Mutating a minibinder against the Neisseria DNA mimic protein DMP19

The target is a Neisseria protein annotated as containing the C-terminal domain of the DNA mimic DMP19, and the sequence here may be just one domain. The site is mostly helical, with aromatic side chains set among acidic and polar ones.

Target sequence: MTDTDTQADRFEQMMWQAVDKLFEQHDGKLESMDGREQELVLIWRAEADIGNGGILQFVCNWGFPAAETTCSVLKKIGAIHSAMLIHRAADALDKEIRRLQSEGKNLKEMWDITQHLDNKTASLLNSLDEQYWQDPDKLYLLGWQYYSGNPVQTVF

Starting binder, 94 residues: HFFEALSPKNIVRFIREQVEGYLKGQVGILLRQIDEGEITREEAEEAIRELAAQKEEAYNSELRRQLGEEAEELVRKVKEEVEEVVEEMLERVR

This is the structural model for those sequences.
Amino acid sequence: MTDTDTQADRFEQMMWQAVDKLFEQHDGKLESMDGREQELVLIWRAEADIGNGGILQFVCNWGFPAAETTCSVLKKIGAIHSAMLIHRAADALDKEIRRLQSEGKNLKEMWDITQHLDNKTASLLNSLDEQYWQDPDKLYLLGWQYYSGNPVQTVF
Amino acid sequence: HFFEALSPKNIVRFIREQVEGYLKGQVGILLRQIDEGEITREEAEEAIRELAAQKEEAYNSELRRQLGEEAEELVRKVKEEVEEVVEEMLERVR
Repeated sequence: MTDTDTQADRFEQMMWQAVDKLFEQHDGKLESMDGREQELVLIWRAEADIGNGGILQFVCNWGFPAAETTCSVLKKIGAIHSAMLIHRAADALDKEIRRLQSEGKNLKEMWDITQHLDNKTASLLNSLDEQYWQDPDKLYLLGWQYYSGNPVQTVF
Repeated sequence: HFFEALSPKNIVRFIREQVEGYLKGQVGILLRQIDEGEITREEAEEAIRELAAQKEEAYNSELRRQLGEEAEELVRKVKEEVEEVVEEMLERVR
């Protein structure tokens, strides 16, 4: 096992530990966690959802503010291409939602857009997913490098 | 590896949430195909069940790989949760 494989595994474990803490100690409420743990959960949500159902799943599950915050976290750790791909997908979805609302569609939840996406937007989203899945930033390595320094200490 | 970092309750919660998210996306596609006359509602129902079973089996295989025979209690609970998710999705296409 190479050193980079170990670092990626360590970062993934770090994310899952933050997620377990979210559920066990914070009742699933992200806002009650400290800031670095919040960032780990945000990256985890993106990774879990995008890997499972594409950027569409991530944005539909968590909404635009969460996607925007996640883009900021990715930029902060150096994952510039990943952040750009999520931003472009979110922008395309926002435009599609505005179009559907202007056409009088009743969107009760984010997931309702999936029935009505035009083919051009769907094709763009698929292309963005494929680019994201190629891991252009080596995200887990950047995550390890950023979060594996001295442990975050609470400033009092 | 990663299922070992979560409590059993949180493993089941995670898997349910992932299957649900995936199926919600697929239901939208199926509803579009119904609207366009490409499939019937009965065909959409069959597709939902098949997609759910494939996703469930993928997670069950991973549970067994990471946890061995101790995965079987979790596999049973995942089945119960996926059945609930499937029924919810079926209502959307009926």

The effects below come from a structure prediction model, so structures and outcomes alike are computed and may differ from real binding.

The binder's N-terminal loop lies against target W16 and D20, and its first helix runs past target F23, N52 and W111 to Q115. Every mutation is in the binder, and each design is compared with the parent, meaning the best design so far.

With G25->R in the first helix and R92->K in the third, the modelled interface is about unchanged. G25 only grazes target W111 and T114, while arginine reaches target L56 and hydrogen bonds to the backbone of G53. Lysine keeps the salt bridge to target E109. The new contacts bring no net gain, and the parent stays.

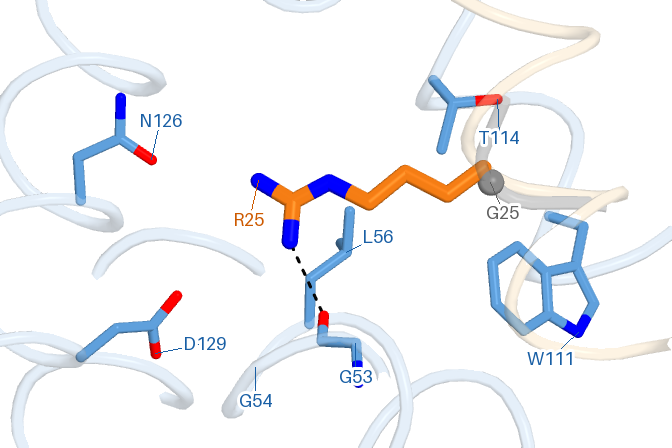
G25->R near target G53, L56, W111 and T114, with the old side chain gray, the new one orange and target residues blue. In every panel, a dashed line is a polar contact in that particular model; the text goes by what most predictions agree on, which may be fewer bonds.

F2->L and N10->V together leave the modelled interface much as it was. In the loop, leucine keeps contact with target W16 but loses E12. At the start of the first helix, valine still touches target F23 but cannot make asparagine's hydrogen bonds to D20 and E24. Those bonds seem dispensable in this pairing, but neither mutation is kept.

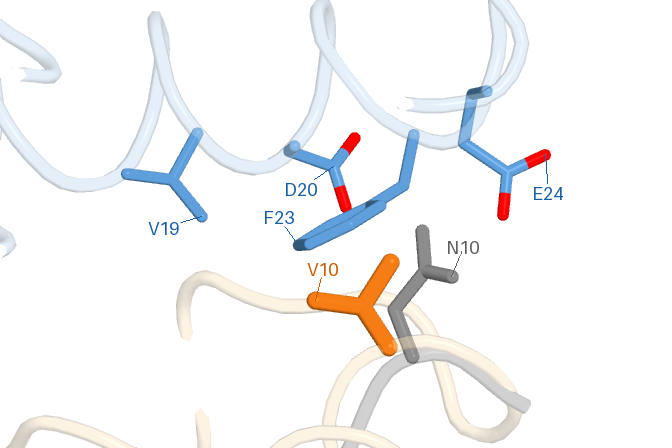
N10->V beside target D20, F23 and E24.

R32->M, further along the first helix, makes the modelled interface deteriorate. Arginine hydrogen bonds to the backbone of target L117, whereas methionine just rests against Q115. Losing the donor probably costs more than the nonpolar contact returns, so R32 stays.

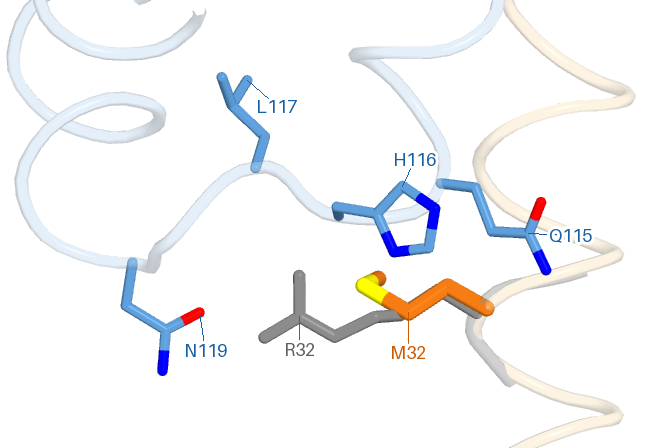
R32->M near target Q115 and L117.

When the loop takes F2->N and L6->M, the modelled interface improves. Asparagine gives up the ring's contact with target W16 but stays against E12, adding a backbone hydrogen bond to it. Methionine keeps leucine's contact with W16 and loses D20, and binder N10 loses its bond to target E24. The loop may simply settle better, though neither mutation can be credited alone. Both go into the new parent.

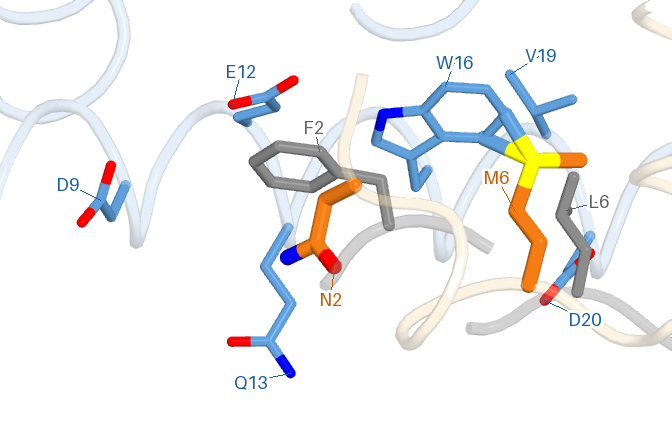
F2->N and L6->M near target E12, W16 and D20.

The modelled interface deteriorates with L31->Y. Both side chains lie against target Q115 from the first helix, so the contacts do not explain the loss. The ring may fit less comfortably.

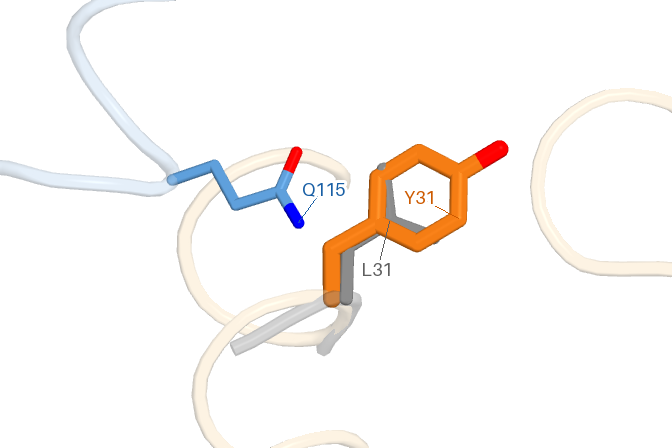
L31->Y beside target Q115.

Trying L31->N, the modelled interface also deteriorates. Asparagine hardly reaches target Q115. With both an aromatic and a small polar replacement doing worse, the position seems to suit a medium aliphatic side chain, and leucine stays.

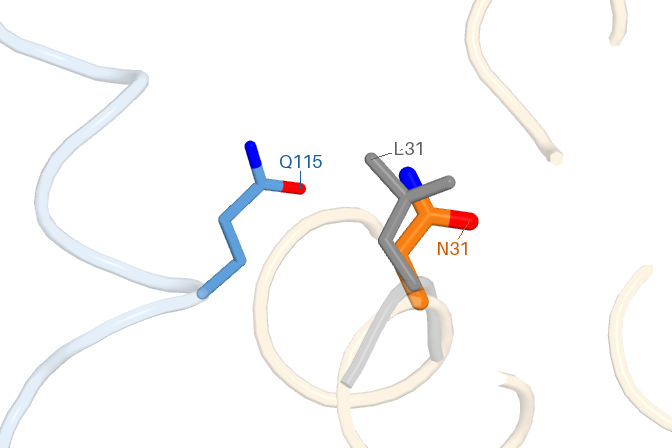
L31->N beside target Q115.

F14->M with R92->L makes no appreciable difference to the modelled interface. Methionine, in the first helix, keeps contact with target W16 and W44 but loses A48, and leucine drops the salt bridge to E109. Meanwhile binder N2 and F3 pick up target W16, and binder M6 picks up V19, perhaps compensating. The parent is unchanged.

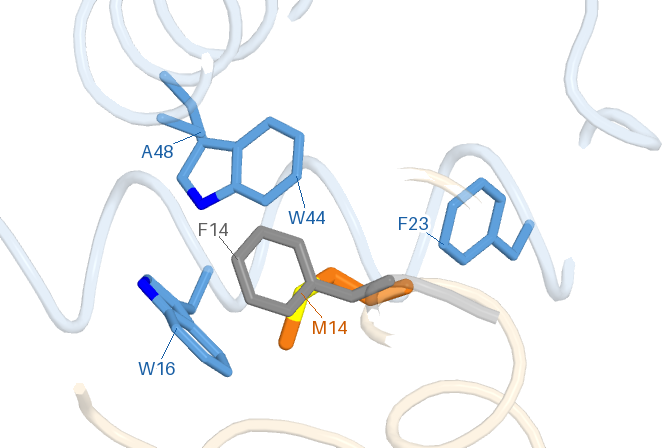
F14->M among target W16, W44 and A48.

With G21->A, the modelled interface improves greatly. Glycine, midway along the first helix, scarcely meets target Q57 and W111, while alanine sits against both. The methyl group probably fills a small gap, and alanine also favors helix formation. The loop adjusts too: binder H1 takes over from N2 the backbone bond to target E12, N2 reaches W16, and M6 reaches F23. This becomes the parent.

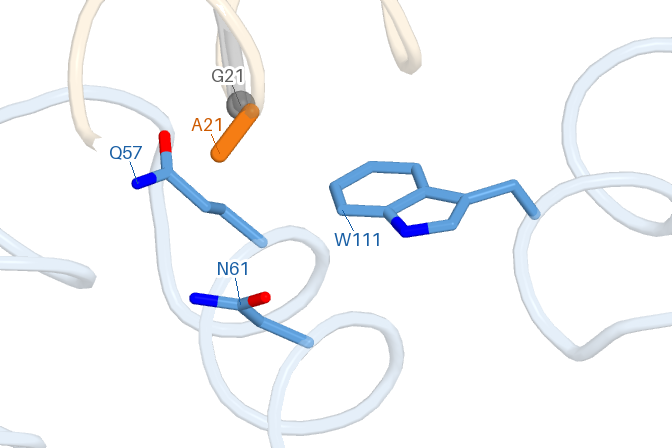
G21->A next to target Q57 and W111.

Combining A21->G with Y59->F, the modelled interface deteriorates sharply. The close fit against target Q57 and W111 goes, as does the hydrogen bond from Y59, in the second helix, to target N52. The loop also loses contacts with target E12, W16 and D20. Given the previous design, the missing methyl is the likely main cause, although Y59->F may contribute. Both are discarded.

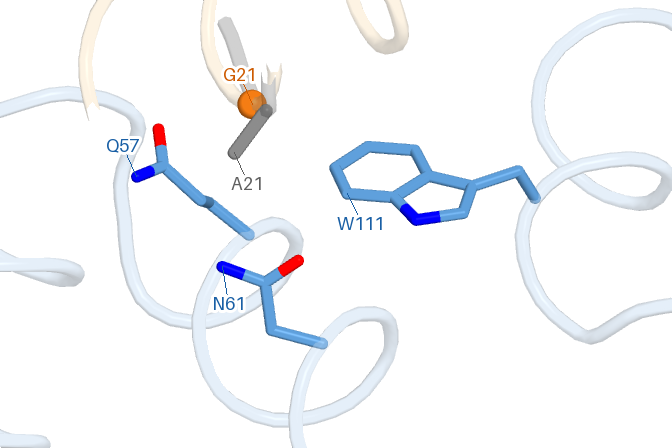
A21->G next to target Q57 and W111.

For S7->R plus G28->S, the modelled interface deteriorates markedly. In the loop, arginine keeps the backbone bond to target D20 and replaces serine's hydrogen bond to E24 with salt bridges to both acids. G28, in the first helix, only skims target T114 and Q115, while serine bonds to T114 and the backbone of W111. However, binder L31 loses target Q115 and binder Y59 loses N52. A side chain at 28 may displace the helix, but the two mutations cannot be separated. Neither is kept.

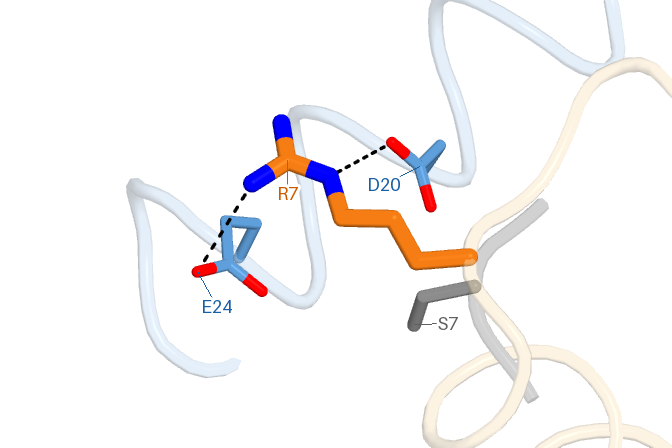
S7->R beside target D20 and E24.

K9->G leaves the modelled interface essentially level. This lysine at the start of the first helix only brushes target E24, and glycine makes no lasting contact. There seems little to lose, and the parent stays.

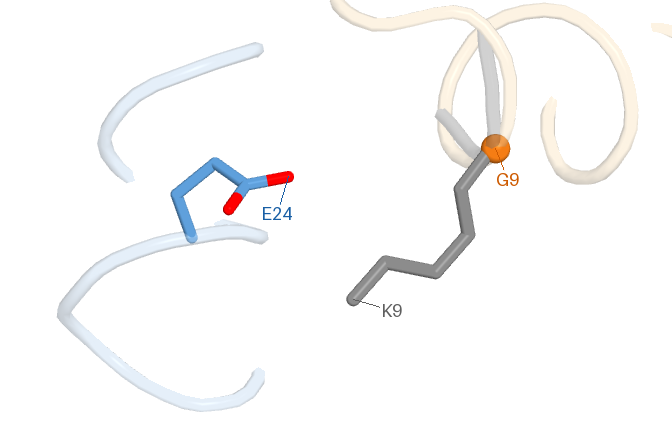
K9->G near target E24.

After Q18->T, the modelled interface deteriorates. From the first helix, glutamine hydrogen bonds to target D49, N52 and Q57, and its backbone also bonds to N52. Threonine merely touches N52 and is probably too short for that network. Binder Y22 gains contact with N52, but Y59 loses its bond there and F14 loses target A48. Q18 is retained.

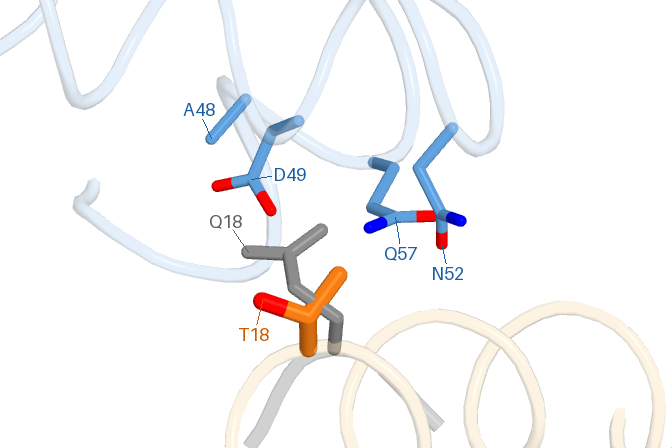
Q18->T among target D49, N52 and Q57.

On its own, R92->K has no real effect on the modelled interface. This time lysine makes no steady contact, so the salt bridge to target E109 appears to add little. The parent keeps its arginine.

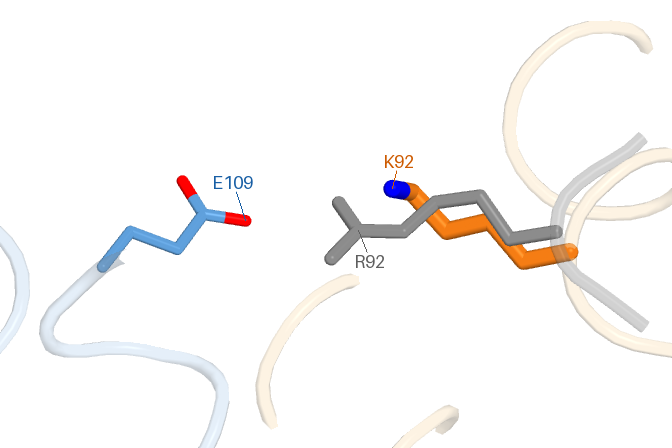
R92->K near target E109.

Pairing Y22->W with Y59->F, the modelled interface improves. Y22, in the first helix, lightly touches target N52 and Q57, while tryptophan lies against G53, where the lack of a side chain can leave room for a broad ring. F59 again gives up the hydrogen bond to N52, and binder F3 gains target W16. The new packing plausibly helps and that bond is evidently not essential, but neither mutation is tested alone. Both are carried forward.

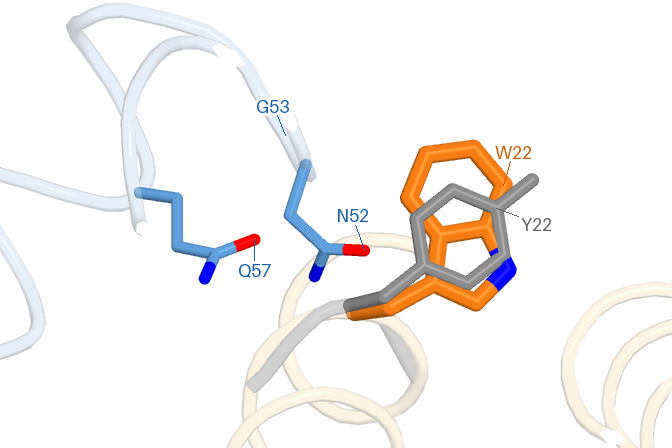
Y22->W near target N52, G53 and Q57.

The modelled interface holds steady with R92->A. Alanine cannot form the salt bridge to target E109, which again suggests that this contact is peripheral. The parent stays.

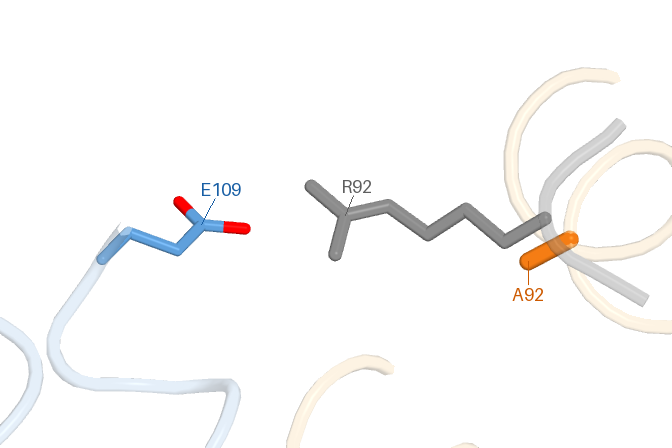
R92->A near target E109.

R13->E and G28->E, both in the first helix, make the modelled interface deteriorate severely. Position 13 loses contact with target F23. E28 presses against target W111, T114 and Q115 and brings its negative charge near E109 and D112. Binder L31 loses target Q115, R32 loses its bond to L117, and M6 loses F23. Crowding and repulsion are both plausible, and the pair is dropped.

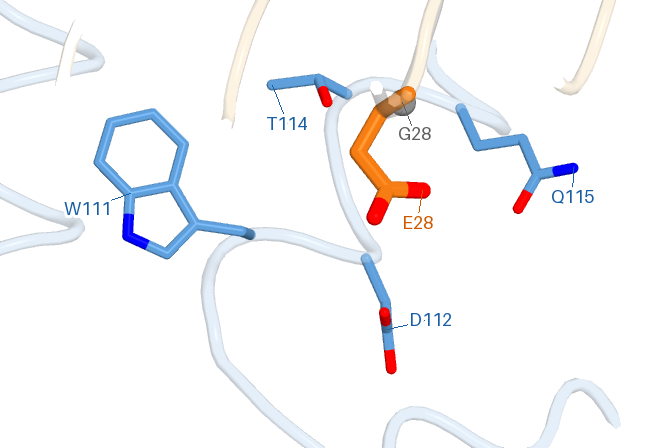
G28->E among target W111, D112, T114 and Q115.

With N10->D and R13->D, the modelled interface deteriorates substantially. In this parent N10 hydrogen bonds to target D20 and E24 and touches F23. Aspartate instead touches W16 and puts a like charge near D20, while D13 loses F23. Binder H1 and N2 rearrange, both leaving target W16. Since the design with neutral valine at 10 was tolerated, added negative charge is a likelier culprit than the missing bonds alone. Neither mutation is kept.

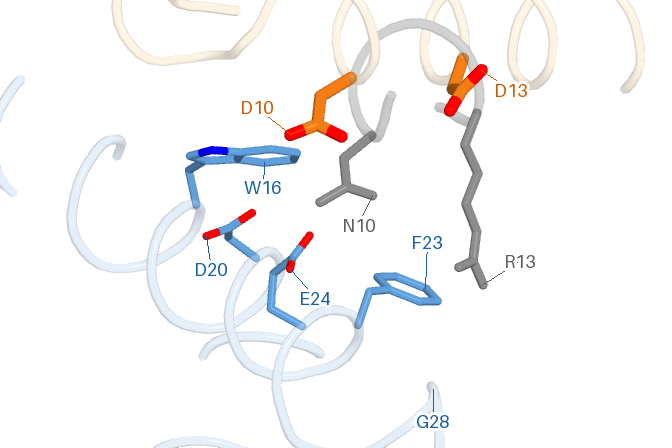
N10->D and R13->D near target W16, D20, F23 and E24.

K9->E together with I29->V makes the modelled interface deteriorate. Glutamate loses lysine's faint contact with target E24, and valine, later in the same helix, grazes T114 just as isoleucine does. Binder N10 loses its bond to target E24 and M6 loses F23, although N2 gains a backbone bond to E12 and Q18 reaches A48. Glycine at 9 was harmless, so the new charge or the smaller side chain at 29 may be responsible. The parent stays.

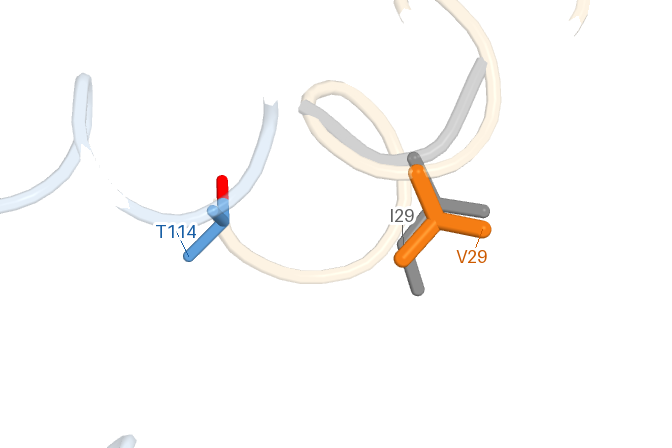
I29->V near target T114.

The best design overall carries F2->N, L6->M, G21->A, Y22->W and Y59->F. Its modelled interface is far better than the starting one and is predicted with confidence.

Final binder: HNFEAMSPKNIVRFIREQVEAWLKGQVGILLRQIDEGEITREEAEEAIRELAAQKEEAFNSELRRQLGEEAEELVRKVKEEVEEVVEEMLERVR

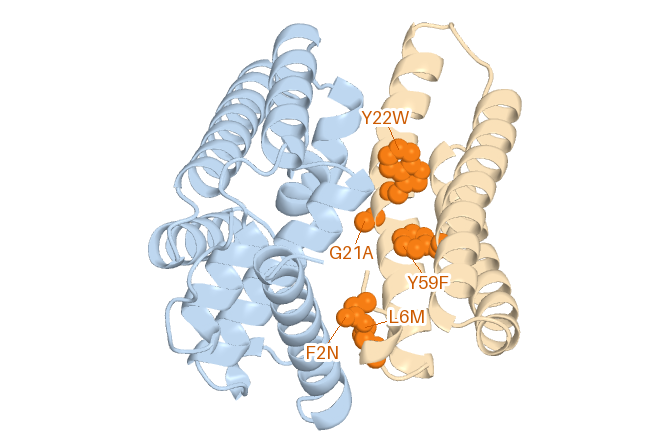
The final complex, with the target pale blue, the binder pale orange and side chains that differ from the start as orange spheres.

The predictions favor a binder whose loop and F14 cover target W16, with S7 and a neutral residue at 10 facing target D20 and E24, and R13 against F23. In the middle of the first helix, they favor Q18 for its long polar reach to target D49, N52 and Q57, and alanine at 21 against Q57 and W111, the clearest single gain. Tryptophan at 22 over target G53 is favored in combination with F59. Further along, they favor leucine at 31 against target Q115 and arginine at 32 bonding to the L117 backbone. Position 92 accepts varied side chains.

The things to avoid, judging from paired mutations, are acidic residues at binder positions 9, 10, 13 and 28, near this target's acidic patches, and replacing G28, where both designs with a side chain fare much worse. Extra hydrogen bonds and salt bridges do not by themselves predict a better interface.